The target is a thioredoxin family protein from Gemmatimonadota, and the sequence used here may be a single domain of it. The binding site is largely helical, with a hydrophobic patch beside a stretch rich in lysine and arginine. The binder is a nanobody, numbered sequentially along its chain rather than by an antibody convention. All structures and binding effects described here are computed, and they would need to be confirmed by experiment.

Target sequence: MQDRYQSAPTLREMIAGAQTNPALWASIRERATVSDDAVRRVEQLGGHWHLLVISADWCIDSMSLVPYLDALAERAGNLDLRIVDRDQNLDLMDAHLSPTGKRAIPVVVVYDEQFEDRGMWGSRPKALQDFIDGEGKTLPKDELMKAKRRWYSTDKGRSTVEEVIALLERVAAETPAHS

Starting nanobody sequence: DVQLVESGGGLVQAGGSLRVSCAASGRTSSIHLMGWFRQAPGKEREFVAAIDVFFGDTYYADSVKGRFTISRDSAKNTVYLQMNSLKPEDTAVYYCAAATFIDYDLIEKESGYDYWGQGTQVTVSS

This is the structural model for those sequences.
Amino acid sequence: MQDRYQSAPTLREMIAGAQTNPALWASIRERATVSDDAVRRVEQLGGHWHLLVISADWCIDSMSLVPYLDALAERAGNLDLRIVDRDQNLDLMDAHLSPTGKRAIPVVVVYDEQFEDRGMWGSRPKALQDFIDGEGKTLPKDELMKAKRRWYSTDKGRSTVEEVIALLERVAAETPAHS
Amino acid sequence: DVQLVESGGGLVQAGGSLRVSCAASGRTSSIHLMGWFRQAPGKEREFVAAIDVFFGDTYYADSVKGRFTISRDSAKNTVYLQMNSLKPEDTAVYYCAAATFIDYDLIEKESGYDYWGQGTQVTVSS
Repeated sequence: MQDRYQSAPTLREMIAGAQTNPALWASIRERATVSDDAVRRVEQLGGHWHLLVISADWCIDSMSLVPYLDALAERAGNLDLRIVDRDQNLDLMDAHLSPTGKRAIPVVVVYDEQFEDRGMWGSRPKALQDFIDGEGKTLPKDELMKAKRRWYSTDKGRSTVEEVIALLERVAAETPAHS
Repeated sequence: DVQLVESGGGLVQAGGSLRVSCAASGRTSSIHLMGWFRQAPGKEREFVAAIDVFFGDTYYADSVKGRFTISRDSAKNTVYLQMNSLKPEDTAVYYCAAATFIDYDLIEKESGYDYWGQGTQVTVSS
């Protein structure tokens, strides 16, 4: 896993080669910020953590949330992030299926310093997913997509960053599973 | 830099139709949002319509919904405002605007836009 992770592109490298909306990805990343408290929480965990994002350049959810996770990783001294294409990495995707058995993206896989798989997050913050599964089911597709983009714009990555940090805090408190 | 040039304004009778156009030039690849504002004499400039150039989402002021249609020709970097069922209160200078970033809370606000055209006059006679 280590060699594969270290060979995977950074977000900057992915954006440079993106076929879908590279200017939009770059603009969102450039404007993405994270709080000092978020950075402090990650640094207080100790150790070193690796985030592998499984996604695609056309994925709206990924475009809206991954830039904030990259901003977190850039500022926290013990966190890094790499991103791979789902369709070119189906083995990784099929190891991290949604609870309903689907190839849902994005997925954020957490590896510890020994590159052991410690857990995963995705594909959306809980509050957004609850909206989609409730009120969102009654919306025409174009109205749902507008509502999702507005939700992400208002959230400004806060829910994503919080939920991923919460996952990191949980897995950092656990003994690695290999007994 | 982005430059915006409006065209197609003129005089039209109430109930009539008119299409105004906005051609963008310069660093157009960075444009995310294009829209129209209008300013009647003695009033503040107000939002009319906007289009997200990546996803095609459209936004309309309540006063123009169902009468006006915003559209885009990506090959020409041109945005159109088709205005139907025109009323005397639609008389204004219509300004094209563009932004390199969408703040979804500011789509209907002047502060949400980075570039502005010189405007084109639309006059609706009663």

In the starting model, the nanobody's three CDR loops all reach the target. His32 in CDR1 rests on target Leu24. In CDR2, Phe54 lies against target Asn21 and Leu24, Phe55 against Leu24, Ile60 and Arg149, and Asp57 and Thr58 meet Lys146, with Asp57 also pairing with Arg149. In CDR3, Phe101 touches target Arg31, Tyr104 lies along Arg149, Arg150 and Ser153, and Asp105 pairs with Arg150. Every change is made in the nanobody, and each variant is built on and compared with the working design, meaning the best design up to that point.

Changing Phe55 to Gln in CDR2 is predicted to weaken binding greatly. The phenylalanine ring sits against target Leu24, Ile60 and Arg149, whereas the glutamine variant cannot be placed on the target with confidence. A polar amide is probably a poor substitute for a ring that covers aliphatic side chains. The starting sequence remains the working design.

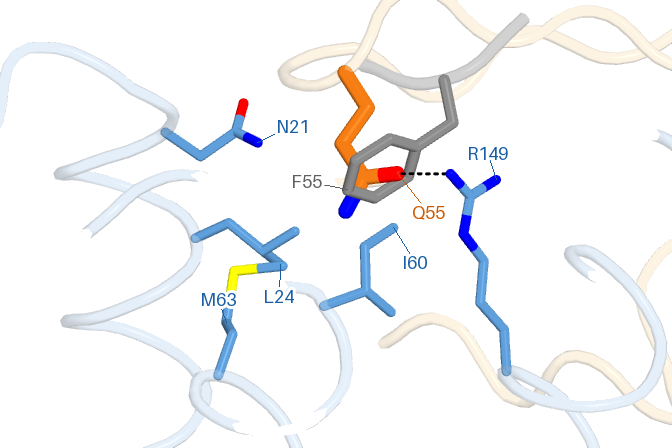
Phe55 to Gln near target Leu24, Ile60 and Arg149, with the old side chain in gray, the new one in orange and target residues in blue. The close-ups each come from a single predicted structure, whose polar contacts are dashed; the text counts only contacts that most of the models share.

With Asp52 changed to Trp, also in CDR2, computed binding goes down. Asp52 has no consistent contact with the target, yet the variant lacks a reliable bound pose. No lost contact accounts for this, although the bulky indole may crowd the loop or its surroundings. Asp52 is kept.

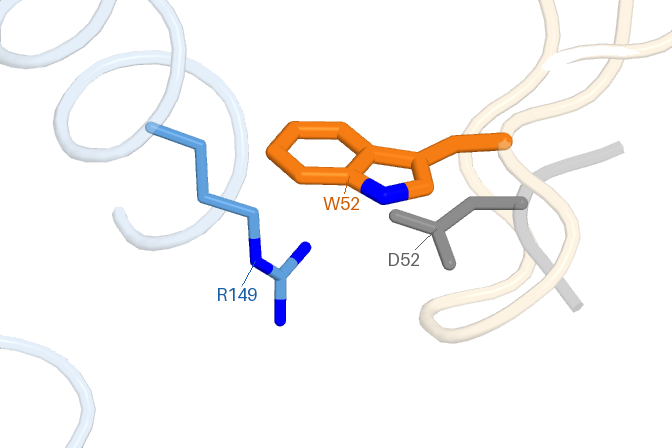
Asp52 to Trp, shown with target Arg149.

The change of Phe54 to Ile is predicted to be helpful. The phenylalanine touches both Asn21 and Leu24 of the target, while the isoleucine touches only Leu24. A compact, branched hydrocarbon may fit against that leucine better than a ring does, and the contact with Asn21 appears dispensable. This variant becomes the working design.

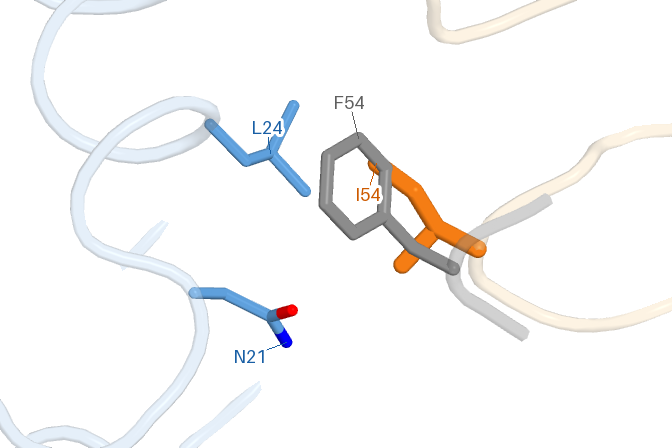
Phe54 to Ile beside target Asn21 and Leu24.

When His32 in CDR1 is changed to Ala, predicted affinity decreases. The histidine leans on target Leu24, and the alanine makes no lasting contact. New hydrogen bonds appear in CDR3, from Asp103 and the Tyr104 backbone to target Ser153 and from Asp105 to target Thr154, but they apparently do not make up for the lost cover over Leu24. The change is discarded.

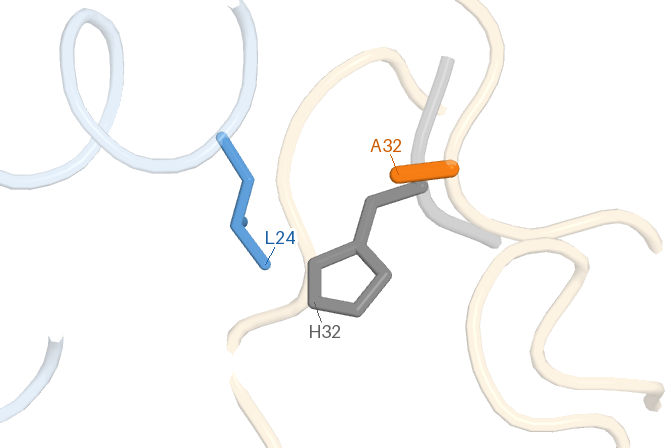
His32 to Ala next to target Leu24.

A variant combining Ile54 to Val with Asp57 to Gly is far inferior by the score. In the working design, Ile54 contacts target Leu24, while Asp57 lies against Lys146 and forms a salt bridge with Arg149. The variant has no dependable pose. Valine shortens a hydrophobic contact, and glycine removes a charge and may loosen CDR2, but their effects cannot be separated. Neither is kept.

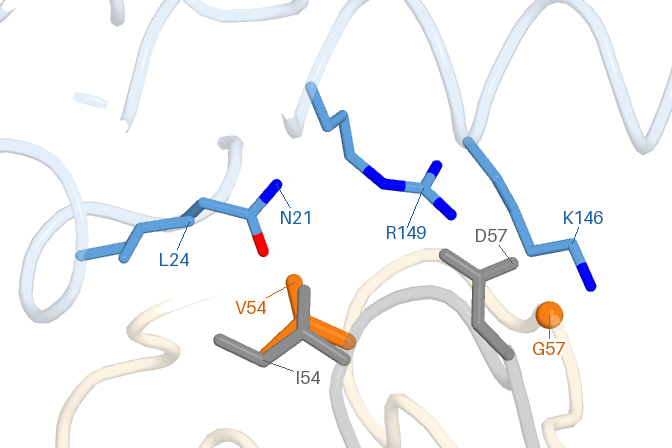
Ile54 to Val and Asp57 to Gly, with target Asn21, Leu24, Lys146 and Arg149.

Together, His32 to Asn, Asp103 to Leu and Tyr104 to Phe are predicted to be very harmful. Beforehand, His32 touches target Leu24, Asp103 has no steady partner, and Tyr104 lies along Arg149, Arg150 and Ser153 with a backbone hydrogen bond to Arg150. Afterwards the binding mode is uncertain. Reduced packing on Leu24 or the loss of an acid near a basic surface could contribute, but no single change can be blamed. The working design stands.

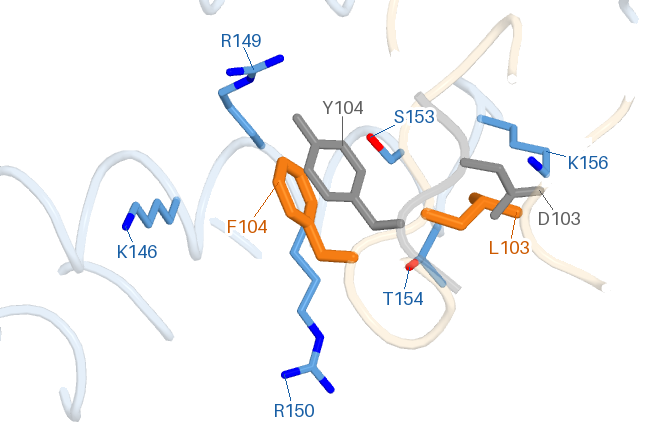
Asp103 to Leu and Tyr104 to Phe near target Arg149, Arg150, Ser153 and Lys156.

Pairing Val53 to Leu in CDR2 with Ile102 to Phe in CDR3 is predicted to strengthen binding. Position 53 makes no regular target contact in either form. At position 102, a backbone hydrogen bond to target Ser153 gives way to packing against that residue.

The neighboring contacts also shift. The Thr100 backbone gains a hydrogen bond to target Ser27, and Asp103 gains a salt bridge to Lys156. Tyr104 stops packing against Arg149 and Ser153 and exchanges its backbone hydrogen bond to Arg150 for one from its side chain. CDR3 seems to settle into a better position, although neither change is tested alone. Both enter the working design.

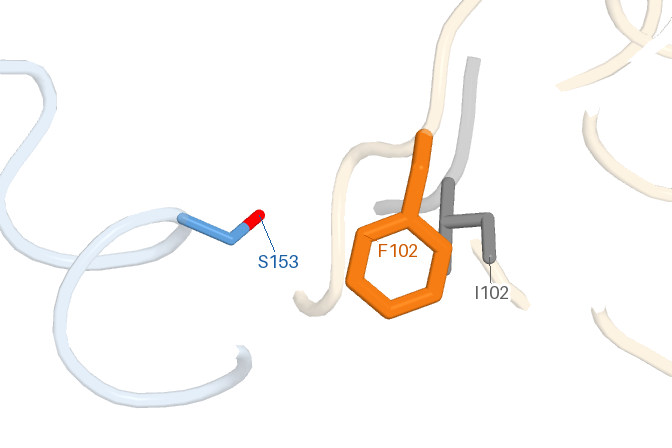
Ile102 to Phe beside target Ser153.

Computed binding goes down sharply when Phe102 to Met, Asp103 to His and Tyr104 to Phe are made together. Met102 does not hold the contact with target Ser153. His103 loses the salt bridge to Lys156 and only grazes Arg31, and Phe104 lies against Arg150 and Ser153 without the tyrosine's hydrogen bonds. His32 picks up packing on target Leu24, but the combined loss of a ring contact, an ion pair and hydrogen bonds probably outweighs it. None of these changes is carried forward.

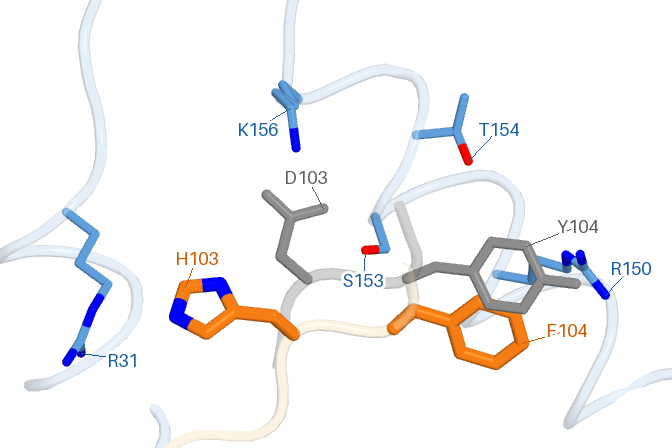
Asp103 to His and Tyr104 to Phe, with target Arg31, Arg150, Ser153 and Lys156.

Changing Thr58 to Asp in CDR2 is predicted to be harmless, with no clear gain. Both residues form a backbone hydrogen bond to target Lys146. A main-chain contact can survive a change of side chain, and the added carboxylate forms no salt bridge despite the nearby lysine. The working design keeps Thr58.

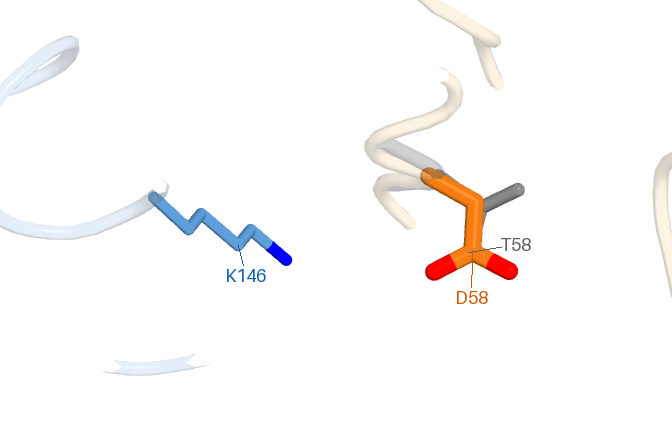
Thr58 to Asp beside target Lys146.

The variant with Phe101 changed to Leu is inferior by the score. The ring spans target Ser27, Ile28 and Arg31, while leucine reaches only Ile28 and Arg31. Further along CDR3, Phe102 loses its packing on Ser153 and Tyr104 its hydrogen bond to Arg150. The larger, flatter side chain may therefore help to seat the whole loop, and Phe101 stays.

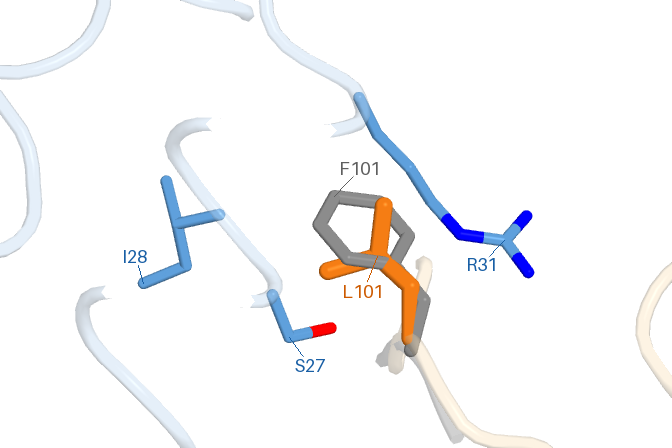
Phe101 to Leu against target Ser27, Ile28 and Arg31.

With Asp57 to Glu and Phe101 to Glu combined, predicted affinity decreases steeply. Asp57 had engaged target Lys146 and Arg149, and Phe101 had covered Ser27, Ile28 and Arg31, but no convincing complex is obtained for the variant. The first change keeps the charge and extends its reach, while the second puts a charge where a ring had packed. Either could be responsible, and both are dropped.

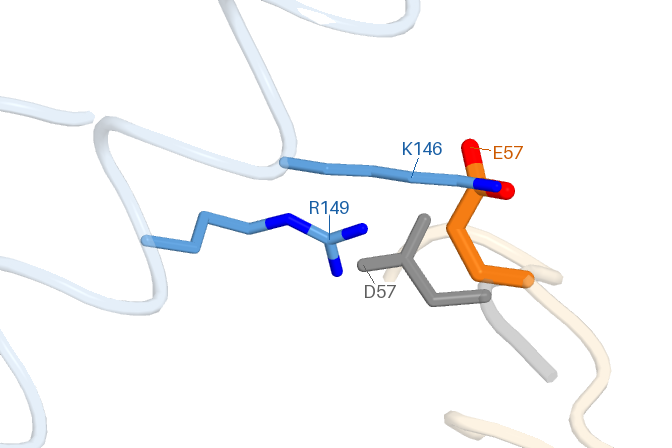
Asp57 to Glu near target Lys146 and Arg149.

The combination of Phe55 to Glu, Phe101 to Thr and Asp105 to Gln is predicted to weaken binding severely. It removes the ring over target Leu24, Ile60 and Arg149, the ring over Ser27, Ile28 and Arg31, and the salt bridge that Asp105 now makes with Lys156. The variant finds no well-defined pose. This agrees with the earlier single changes at positions 55 and 101, but says little about Asp105 itself. The working design is unaltered.

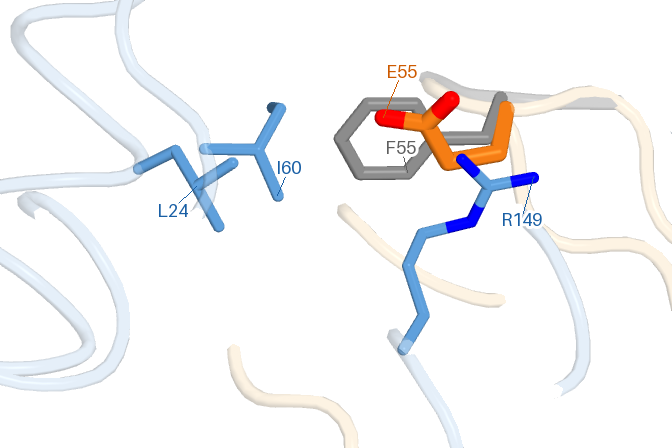
Phe55 to Glu near target Leu24, Ile60 and Arg149, with the variant laid onto the earlier design's pose.

Made alone, Tyr104 to Phe leaves computed binding about level. Removing the hydroxyl costs the hydrogen bond to target Arg150, but the ring still lies against that arginine and the backbone still bonds to Ser153. The hydroxyl thus seems to add little, which suggests that this change was not the main liability in the earlier combinations containing it. It is not adopted on its own.

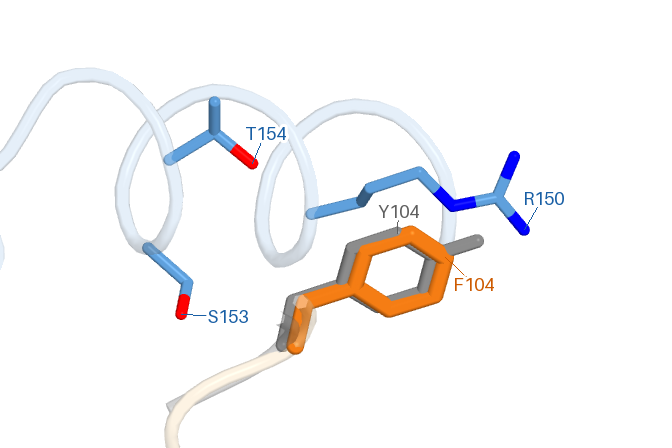
Tyr104 to Phe with target Arg150, Ser153 and Thr154.

When Leu33 to Ile in CDR1 is combined with Thr58 to Asp and Tyr104 to Phe, predicted affinity increases. Position 33 has no stable target contact before or after, and Asp58 preserves the backbone hydrogen bond to target Lys146. Phe104 gives up the hydrogen bond to Arg150, keeps its packing there and its backbone bond to Ser153, and now also touches Thr154. Because the latter two changes are neutral singly, the gain may come from an indirect effect of Ile33 or from the combination. All three pass into the working design.

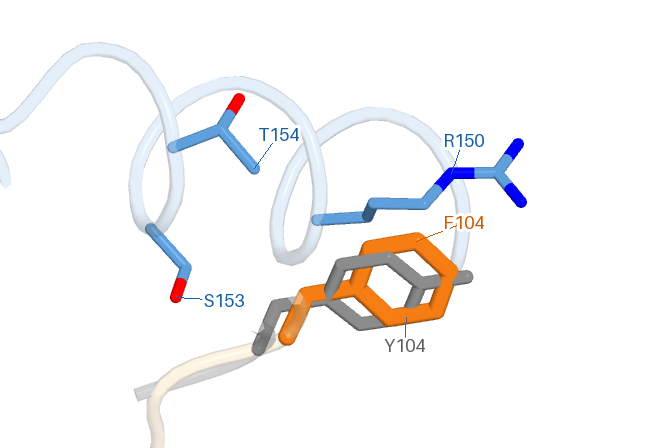
Tyr104 to Phe in the combined variant, beside target Arg150, Ser153 and Thr154.

Changing Asp57 to Tyr is predicted to be strongly harmful. The tyrosine lies against target Met145 and Lys146, but the salt bridge from this position to Arg149 is gone. Nanobody Asp52 takes up a salt bridge with Arg149, Phe102 packs against the same arginine, and His32 contacts Leu24, yet these additions do not compensate. A short acidic side chain at position 57 seems to suit this basic patch much better than a ring, and Asp57 is retained.

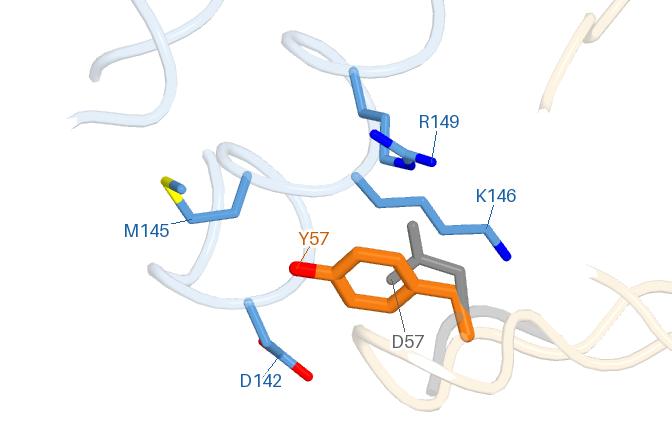
Asp57 to Tyr among target Asp142, Met145, Lys146 and Arg149.

With Ser29 in CDR1 changed to Val, computed binding goes up. Neither residue is in steady contact with the target, so the contacts do not explain the gain. An effect on the shape of CDR1 is possible. Val29 joins the working design.

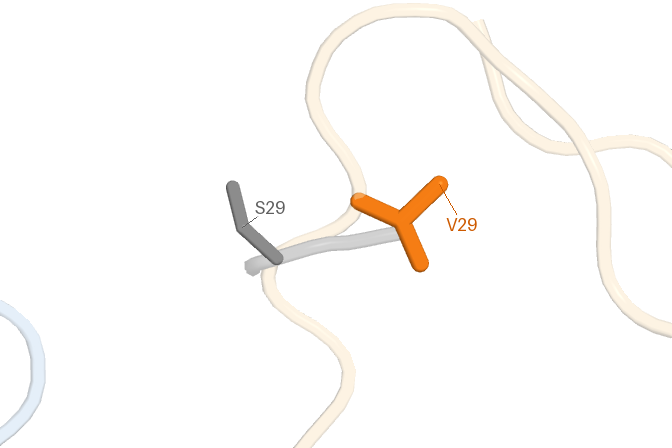
Ser29 to Val, with no target residue close enough to be drawn.

A variant carrying Ile54 to Trp, Asp58 to Asn and Phe101 to Leu is markedly inferior by the score. The original residues contact target Leu24, Lys146 and Arg31, respectively, and the variant has no trustworthy pose. Leu101 was already unfavorable alone, and tryptophan may be too large for the space beside Leu24, but the individual contributions are unresolved. The changes are set aside.

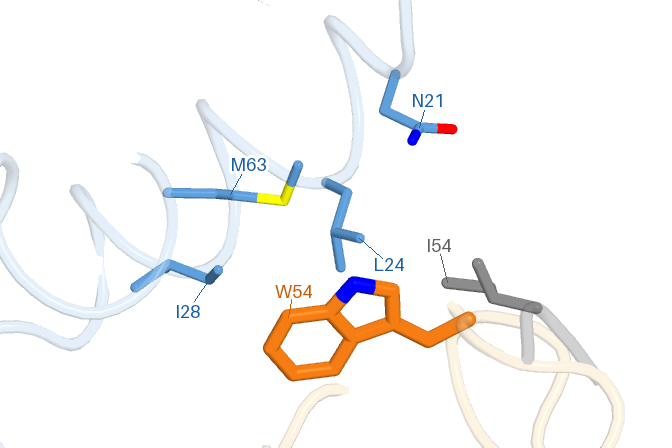
Ile54 to Trp near target Asn21, Leu24, Ile28 and Met63.

The change of Phe55 to Leu is predicted to weaken binding substantially. The ring's contacts with target Leu24, Ile60 and Arg149 give way to an uncertain binding mode. Since leucine, like glutamine, fails to replace it, hydrophobicity alone appears insufficient. The size and flat face of the ring probably matter, perhaps including a cation–π interaction with the arginine. Phe55 is kept.

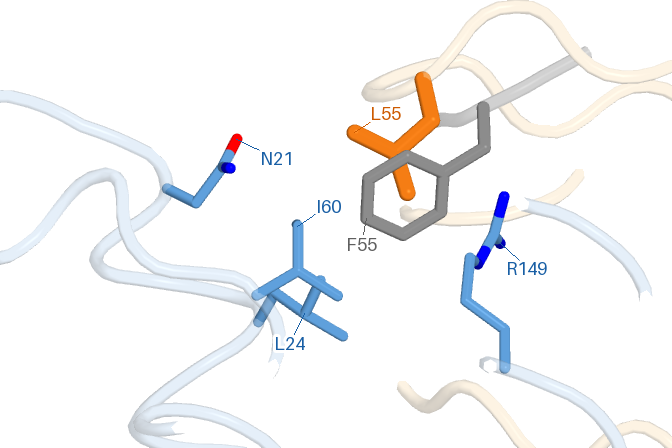
Phe55 to Leu near target Asn21, Leu24, Ile60 and Arg149.

The best design overall is the working design that gained Val29. It differs from the start by Ser29 to Val, Leu33 to Ile, Val53 to Leu, Phe54 to Ile, Thr58 to Asp, Ile102 to Phe and Tyr104 to Phe. Its predicted binding is far stronger than that of the starting nanobody, and its interface is modelled with confidence.

Final nanobody sequence: DVQLVESGGGLVQAGGSLRVSCAASGRTVSIHIMGWFRQAPGKEREFVAAIDLIFGDDYYADSVKGRFTISRDSAKNTVYLQMNSLKPEDTAVYYCAAATFFDFDLIEKESGYDYWGQGTQVTVSS

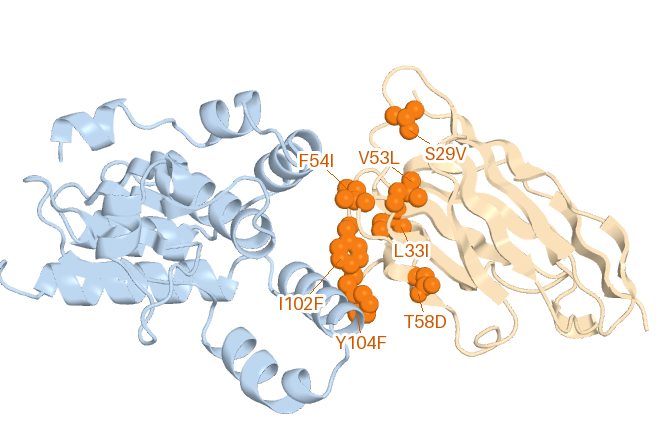
The final complex, with the target in pale blue, the nanobody in pale orange and the side chains that differ from the start as orange spheres.

For this target, the predictions favor hydrophobic cover over Leu24 and Ile60, together with acidic side chains facing the basic residues. In CDR2, they favor phenylalanine at position 55 against target Leu24, Ile60 and Arg149, isoleucine at 54 against Leu24, and aspartate at 57 paired with Arg149. Target Lys146 is met by Asp57, Tyr59 and the backbone of position 58, where threonine and aspartate both serve.

In CDR3, the favored design places rings at positions 101, 102 and 104 against target Arg31, Ser153 and Arg150, respectively, and the ring at 104 needs no hydroxyl. Aspartates at 103 and 105 pair with target Lys156, although neither is tested alone. Val29, Ile33 and Leu53 accompany computed gains without steady target contact, and only Val29 is shown to help by itself.

The predictions argue against replacing Phe55 with either a polar or a smaller aliphatic residue, shrinking Phe101, cutting His32 back to alanine, or putting a bulky aromatic in place of Asp52 or Asp57. New contacts elsewhere do not reliably offset the loss of a well-placed ring or ion pair.